# Single-residue changes in a minibinder against an HTH-type transcriptional regulator

The target was an HTH-type transcriptional regulator from the Bacteroidota/Chlorobiota group.

Target sequence: MNVRDARTEFIETWGALATQWGISRSMAQIHAVLLVSPEAMTTDEIMEALEMSRGGVSTNVRELIDWGIVQRITKKGERRELFEAEKDIWVVARKIMQERKRRELDPVAARLRGLASASITGPAKDVEAFRSAVKDLSTLTKTASDALDTMSKAETAWLVNLAMKVIR

Starting binder sequence: HDDDSSGDSEVQELAIELIKIILREALFILDFLIFAIRMSDDPDSEENKKAVKRLKKKKRKVEKALEELDS

All structures and binding effects described here were predicted by computation, and none was measured experimentally.

## E17M

Checked in silico, E17M looked neutral for binding, and the starting design was retained. E17, in the binder's first helix, had rested against target V108, whereas methionine only grazed it. Binder L18 also lost V108, while I29 reached target M151. The more hydrophobic side chain thus found no new surface to cover.

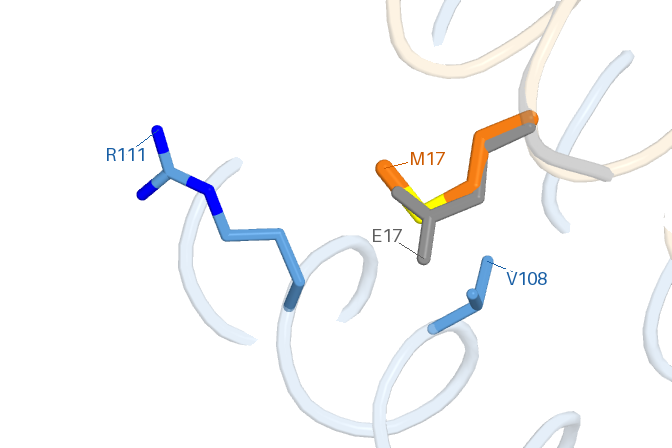
E17M beside target V108 and R111, with the old side chain in gray, the new one in orange and target residues in blue. Here and below, any dashes link polar atoms that lie close in one sampled model; the text counts only contacts that most of the models share.

## A15D

Predicted affinity fell sharply after A15D, and the change was discarded. In the first helix, both alanine and aspartate lay against target L137, but a leucine cannot compensate a carboxylate for the water it sheds on burial. This cost probably explained the result, perhaps together with looser packing nearby, since binder L18 and I22 lost target V108 and A144, respectively.

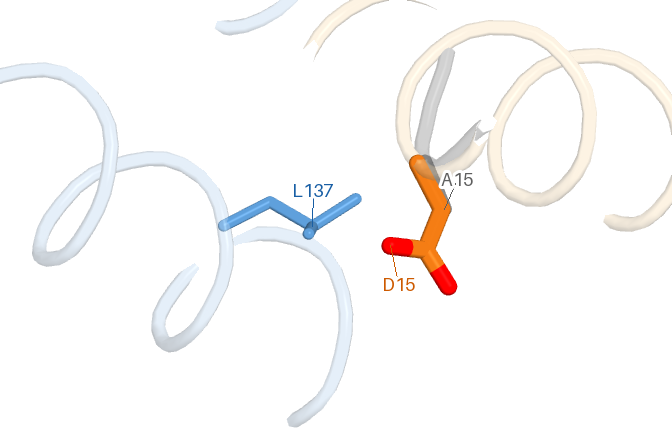
A15D next to target L137.

## E25F

Applied to the starting binder, E25F was predicted to benefit binding, and this mutant became the best design so far. Midway along the first helix, E25 had formed a salt bridge with target R100 but also sat near the like charge of E104. Phenylalanine gave up the bridge and packed against target M97, R100, K101 and L148. Elsewhere, binder I29 gained target M151 and L18 lost V108.

Arginine and lysine have long aliphatic stems, so a site lined with charged residues can still accommodate an aromatic ring. Broader packing and relief of repulsion plausibly outweighed the lost ion pair.

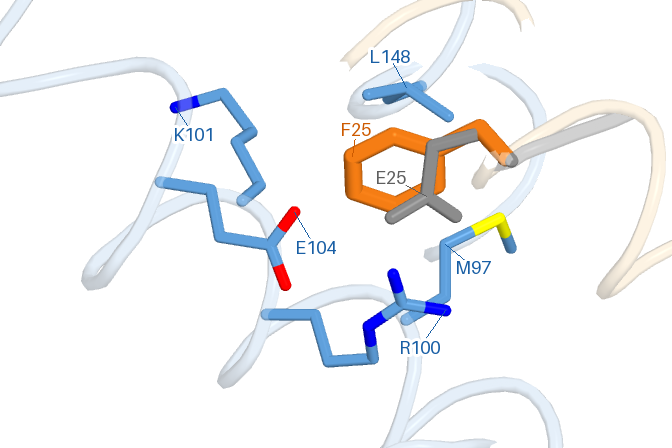
E25F among target M97, R100, K101, E104 and L148.

## R38L

In the calculations, R38L made little difference to the E25F design and was not kept. R38, in the first helix, had only brushed target E9 and T13, and leucine made no lasting contact with the target. The position appeared too peripheral for either side chain to matter much.

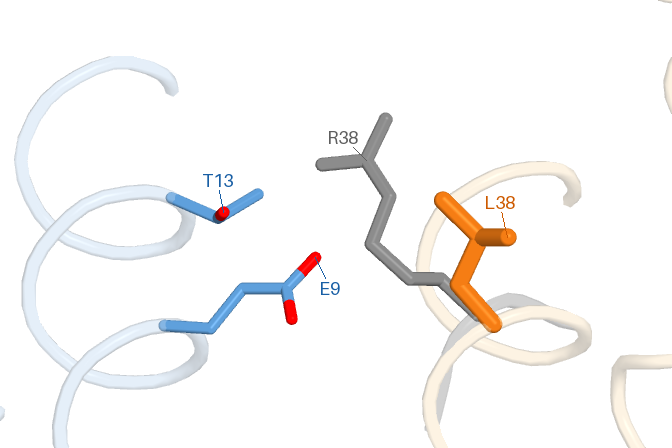
R38L near target E9 and T13.

## D31Q

Modelled affinity improved after D31Q, which joined E25F in the best design so far. D31, in the first helix, had packed against target L17 and W21. Glutamine preserved that packing and added hydrogen bonds to target Q20 and W21, while binder K58 regained a hydrogen bond to the backbone of target V166.

Glutamine is longer than aspartate, uncharged, and able to donate as well as accept hydrogen bonds. It probably suited this partly hydrophobic site by reaching polar partners without burying a charge.

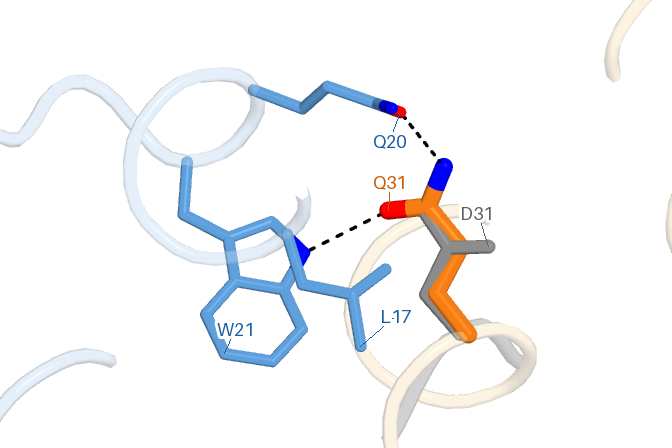
D31Q with target L17, Q20 and W21.

## F25L

F25L was predicted to be detrimental to binding, so phenylalanine stayed. Leucine still touched target L148 but no longer engaged M97, R100 or K101. Hydrophobicity alone was evidently insufficient at position 25, where the reach and flat face of the ring seemed necessary to span the site.

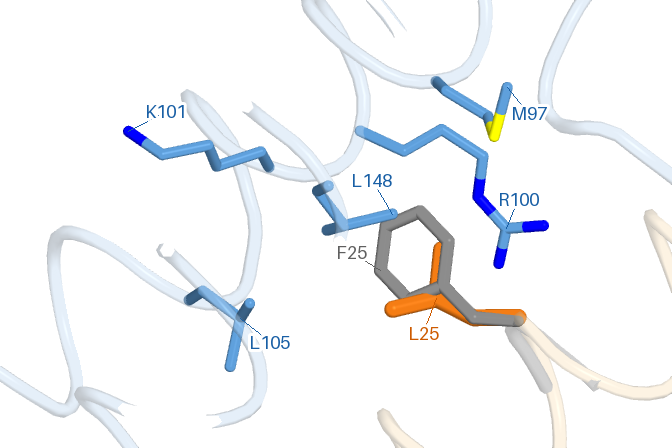
F25L among target M97, R100, K101, L105 and L148.

## F32L

On computational assessment, F32L looked like a downgrade and was rejected. F32, in the first helix, had occupied a hydrophobic patch formed by target W21, I89, W90 and A93. Leucine lost I89, and binder K58 lost its hydrogen bond to the target backbone. A new contact between binder A36 and target W90 did not compensate. The smaller side chain probably underfilled a site whose tryptophans favored an aromatic partner.

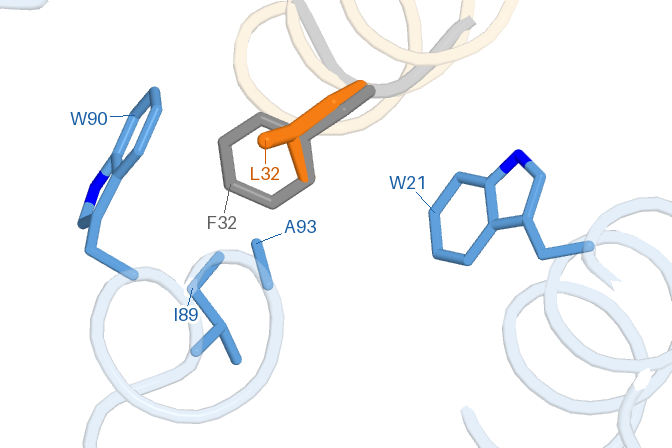
F32L with target W21, I89, W90 and A93.

## I21V

Predicted affinity was essentially unchanged after I21V, and isoleucine was retained. At this first-helix position, valine packed against target E104 and L105 just as isoleucine had, and binder L18 recovered target V108. The extra carbon of isoleucine appeared dispensable.

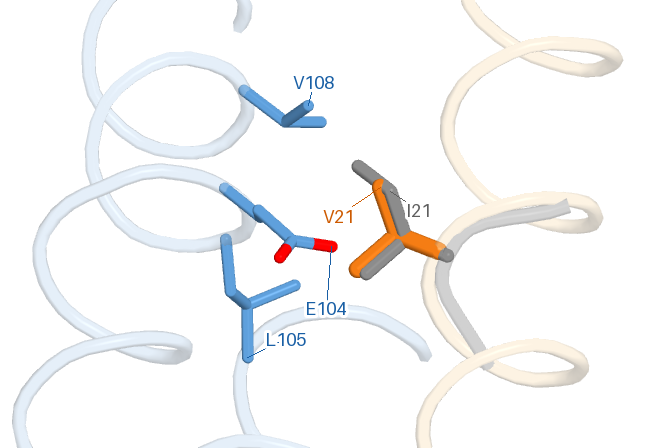
I21V beside target E104, L105 and V108.

## D8M

D8M was predicted to be neutral for binding and was not carried forward. Near the start of the first helix, D8 had made only glancing contact with target F130. Methionine packed on both A129 and F130, and binder V11 gained target A133. The added contacts brought no evident benefit, possibly because they lay at the edge of the interface.

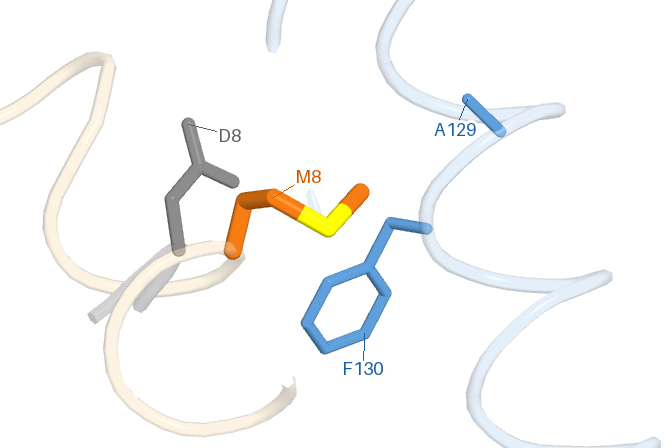
D8M near target A129 and F130.

## R54K

Evaluated in silico, R54K offered no clear gain or loss and was set aside. R54, in the binder's second helix, had leaned on target I167. Lysine kept that contact and hydrogen-bonded to the I167 backbone, but binder K58 lost its bond to the backbone of target V166. One interaction may simply have replaced the other.

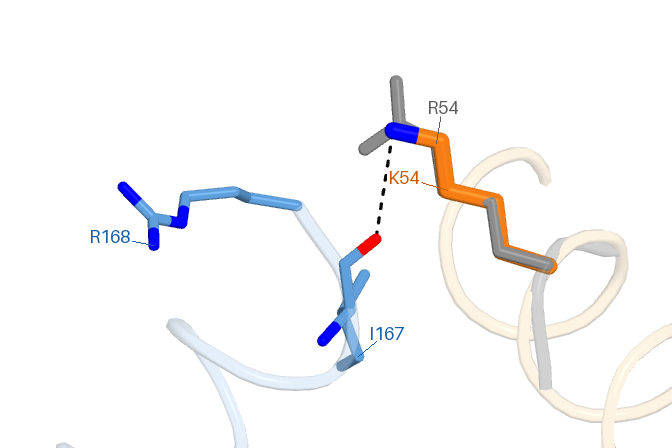
R54K beside target I167 and R168.

## Q31Y

Computed affinity was reduced after Q31Y, and glutamine remained. Tyrosine packed against target L17 and Q20, but it left W21 and reproduced neither of glutamine's hydrogen bonds. Binder I29 and R54 also lost target M151 and I167, respectively. Although tyrosine can form hydrogen bonds, its rigid ring probably held the hydroxyl away from the partners that the amide had reached.

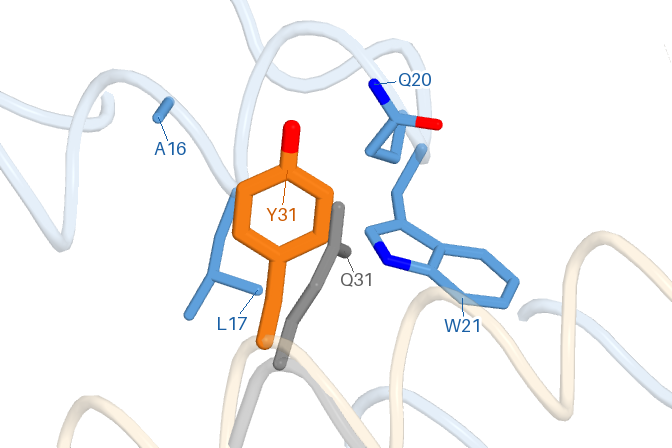
Q31Y among target A16, L17, Q20 and W21.

## F35L

Applied to the best design so far, F35L was predicted to have little effect on binding and was not adopted. F35, in the first helix, had contacted target F10, T13, W14, L17 and I89, of which leucine kept only F10 and W14. Binder M39 picked up target I89, while F32 lost W21. Hydrophobic cover of the aromatic pair, perhaps helped by M39, seemed sufficient despite the smaller footprint.

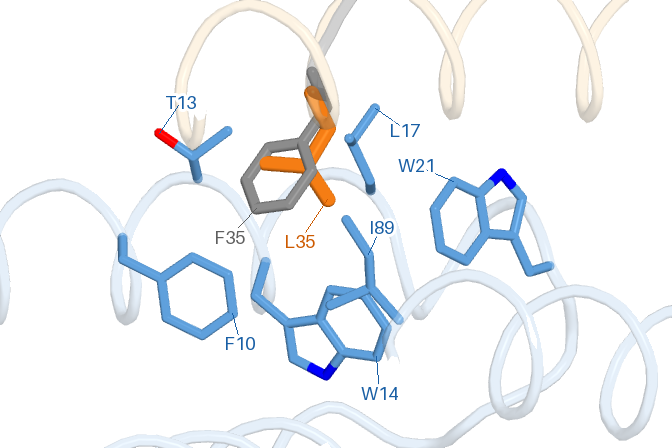
F35L with target F10, T13, W14, L17, W21 and I89.

## A51V

A51V looked neutral in the models, so alanine was kept. In the second helix, A51 had touched target I167. Valine contacted target M164 instead, and binder K58 came to pack on I167. The larger side chain apparently redistributed contacts around the target's C-terminus without improving them.

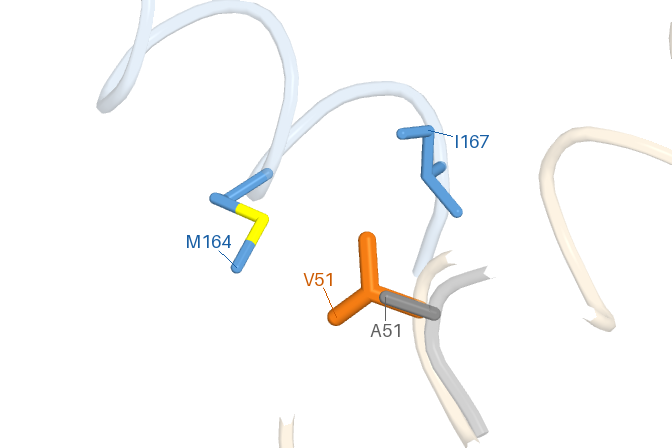
A51V near target M164 and I167.

## R24G

Expected affinity remained about the same after R24G, which was not retained. R24, in the first helix, had formed a salt bridge with target E104 while lying close to the positive charge of R100. Glycine removed both interactions and scarcely reached R100. The attraction and repulsion may have largely cancelled, leaving little to lose.

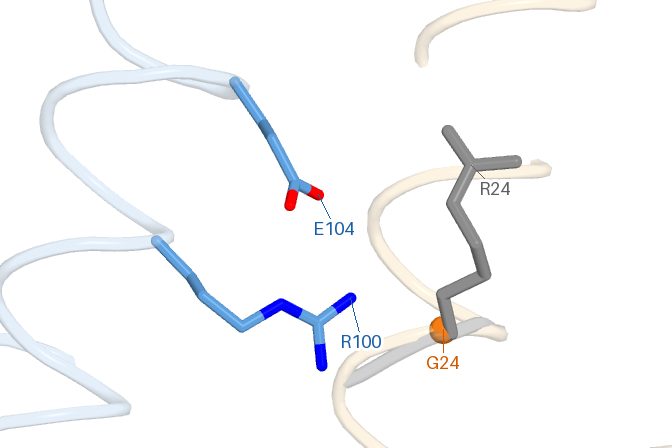
R24G beside target R100 and E104.

## D8N

D8N was predicted to leave binding much as it was, and aspartate stayed. Its faint contact with target F130 gave way to no persistent contact with asparagine. Together with the methionine mutant, this suggested that neither charge nor hydrophobicity mattered much at binder position 8.

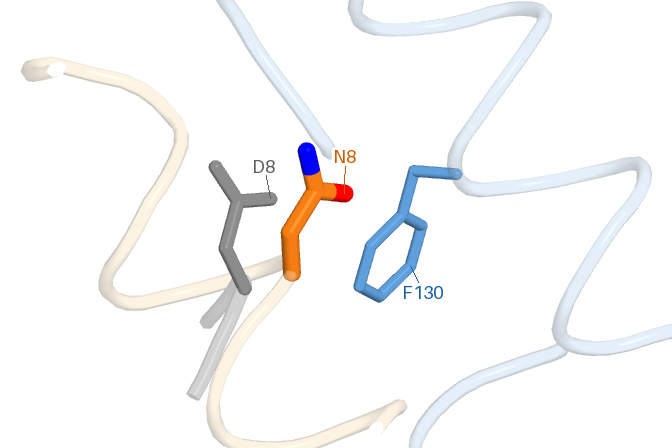
D8N near target F130.

## I29Y

Examined computationally, I29Y appeared to weaken binding and was discarded. I29, in the first helix, had packed against target M151. Tyrosine instead contacted target T156, A157 and V160 and hydrogen-bonded to the backbone of K153.

Contacts also shifted along the helix. Binder L18, I19 and I22 gained target L137, V166 and A163, respectively, while I22 lost A144, L33 lost A163 and F35 lost I89. The bulky ring may have disturbed the overall fit by more than its new interactions could repay.

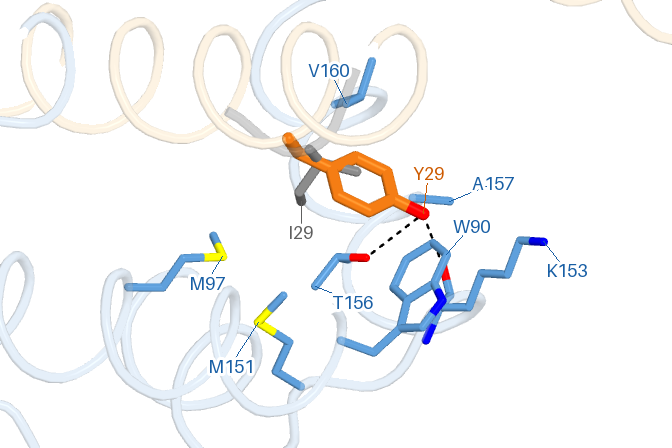
I29Y among target W90, M97, M151, K153, T156, A157 and V160.

## G7D

Modelled affinity hardly moved after G7D, and the change was dropped. Near the start of the first helix, glycine had just skimmed target F130. Aspartate packed against it, while binder R54 lost target I167. Unlike at position 15, a carboxylate beside a hydrophobic residue was tolerated, probably because it could remain hydrated at this edge.

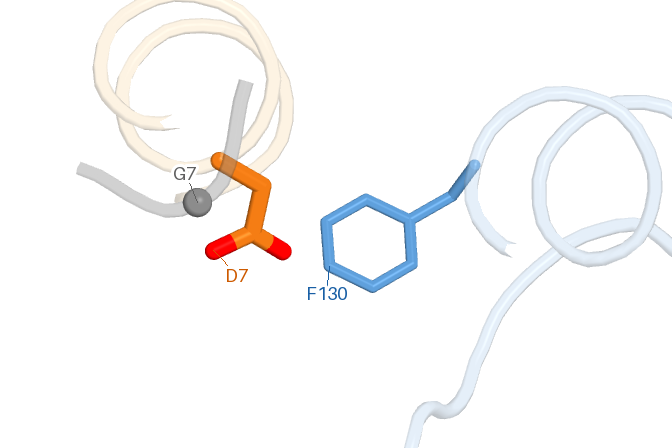
G7D next to target F130.

## Q31F

Q31F was predicted to impair binding, so glutamine was again preserved. Phenylalanine packed on target T13 and L17, leaving W21 and forfeiting the hydrogen bonds. Binder L18 gained target L137, but F32, F35 and M39 lost target W21, L17 and F10, respectively. As with tyrosine, a ring seemed a poor substitute for the flexible amide, and it may have crowded its neighbors.

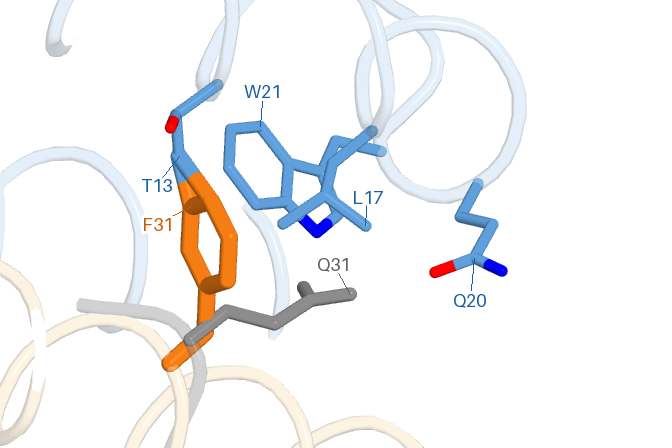
Q31F with target T13, L17, Q20 and W21.

## F35R

In silico, F35R looked unfavorable for binding and was rejected. Arginine abandoned target F10, W14 and I89 and only grazed T13 and L17. Binder M39 gained target I89 and F32 lost W21, as in the leucine mutant, while I29 and R54 lost target M151 and I167. Since leucine had been tolerated, the likelier cause was the loss of hydrophobic cover over F10 and W14, which the charged side chain did not provide.

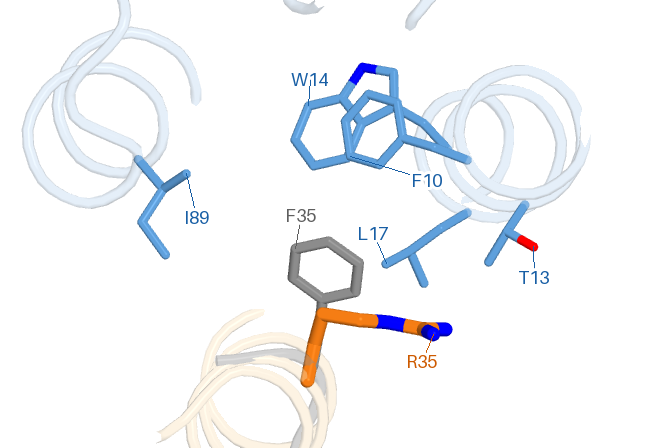
F35R among target F10, T13, W14, L17 and I89.

## The final design and the preferences of the target

The best design overall carried E25F and D31Q. It was predicted to bind better than the starting design, and its interface was modelled with confidence.

Final binder sequence: HDDDSSGDSEVQELAIELIKIILRFALFILQFLIFAIRMSDDPDSEENKKAVKRLKKKKRKVEKALEELDS

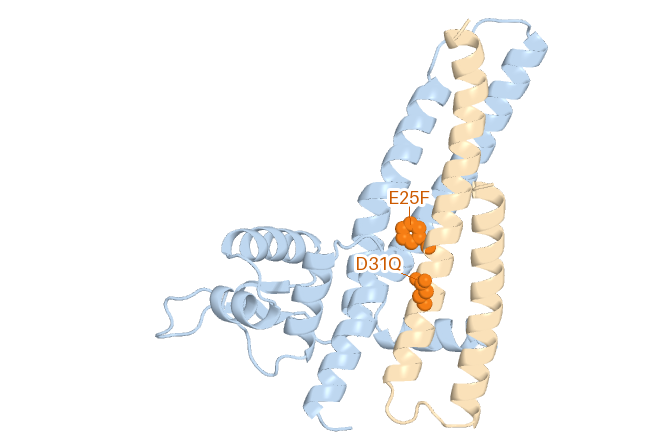
The final complex, with the target in pale blue, the binder in pale orange and the changed side chains at positions 25 and 31 as orange spheres.

The predictions favored a largely hydrophobic face along the binder's first helix. Phenylalanine was preferred at position 25, against target M97, R100, K101 and L148, and at position 32, against W21, I89, W90 and A93. Position 31 favored glutamine, hydrogen-bonded to target Q20 and W21. Position 35 accepted either phenylalanine or leucine over target F10 and W14. Alanine suited position 15 beside target L137, and isoleucine suited position 29 beside M151. Binder V11, L14, L18, I22, F28, L33 and M39 extended this face, and E10 paired with target R111, although none of these was varied.

The changes tried at binder positions 7, 8, 17, 21, 24, 38, 51 and 54 had little predicted effect, even when they added contacts. The models argued against leucine in place of the rings at 25 and 32, against aromatic bulk at 29 and 31, and against charge at 35 or, most strongly, at 15.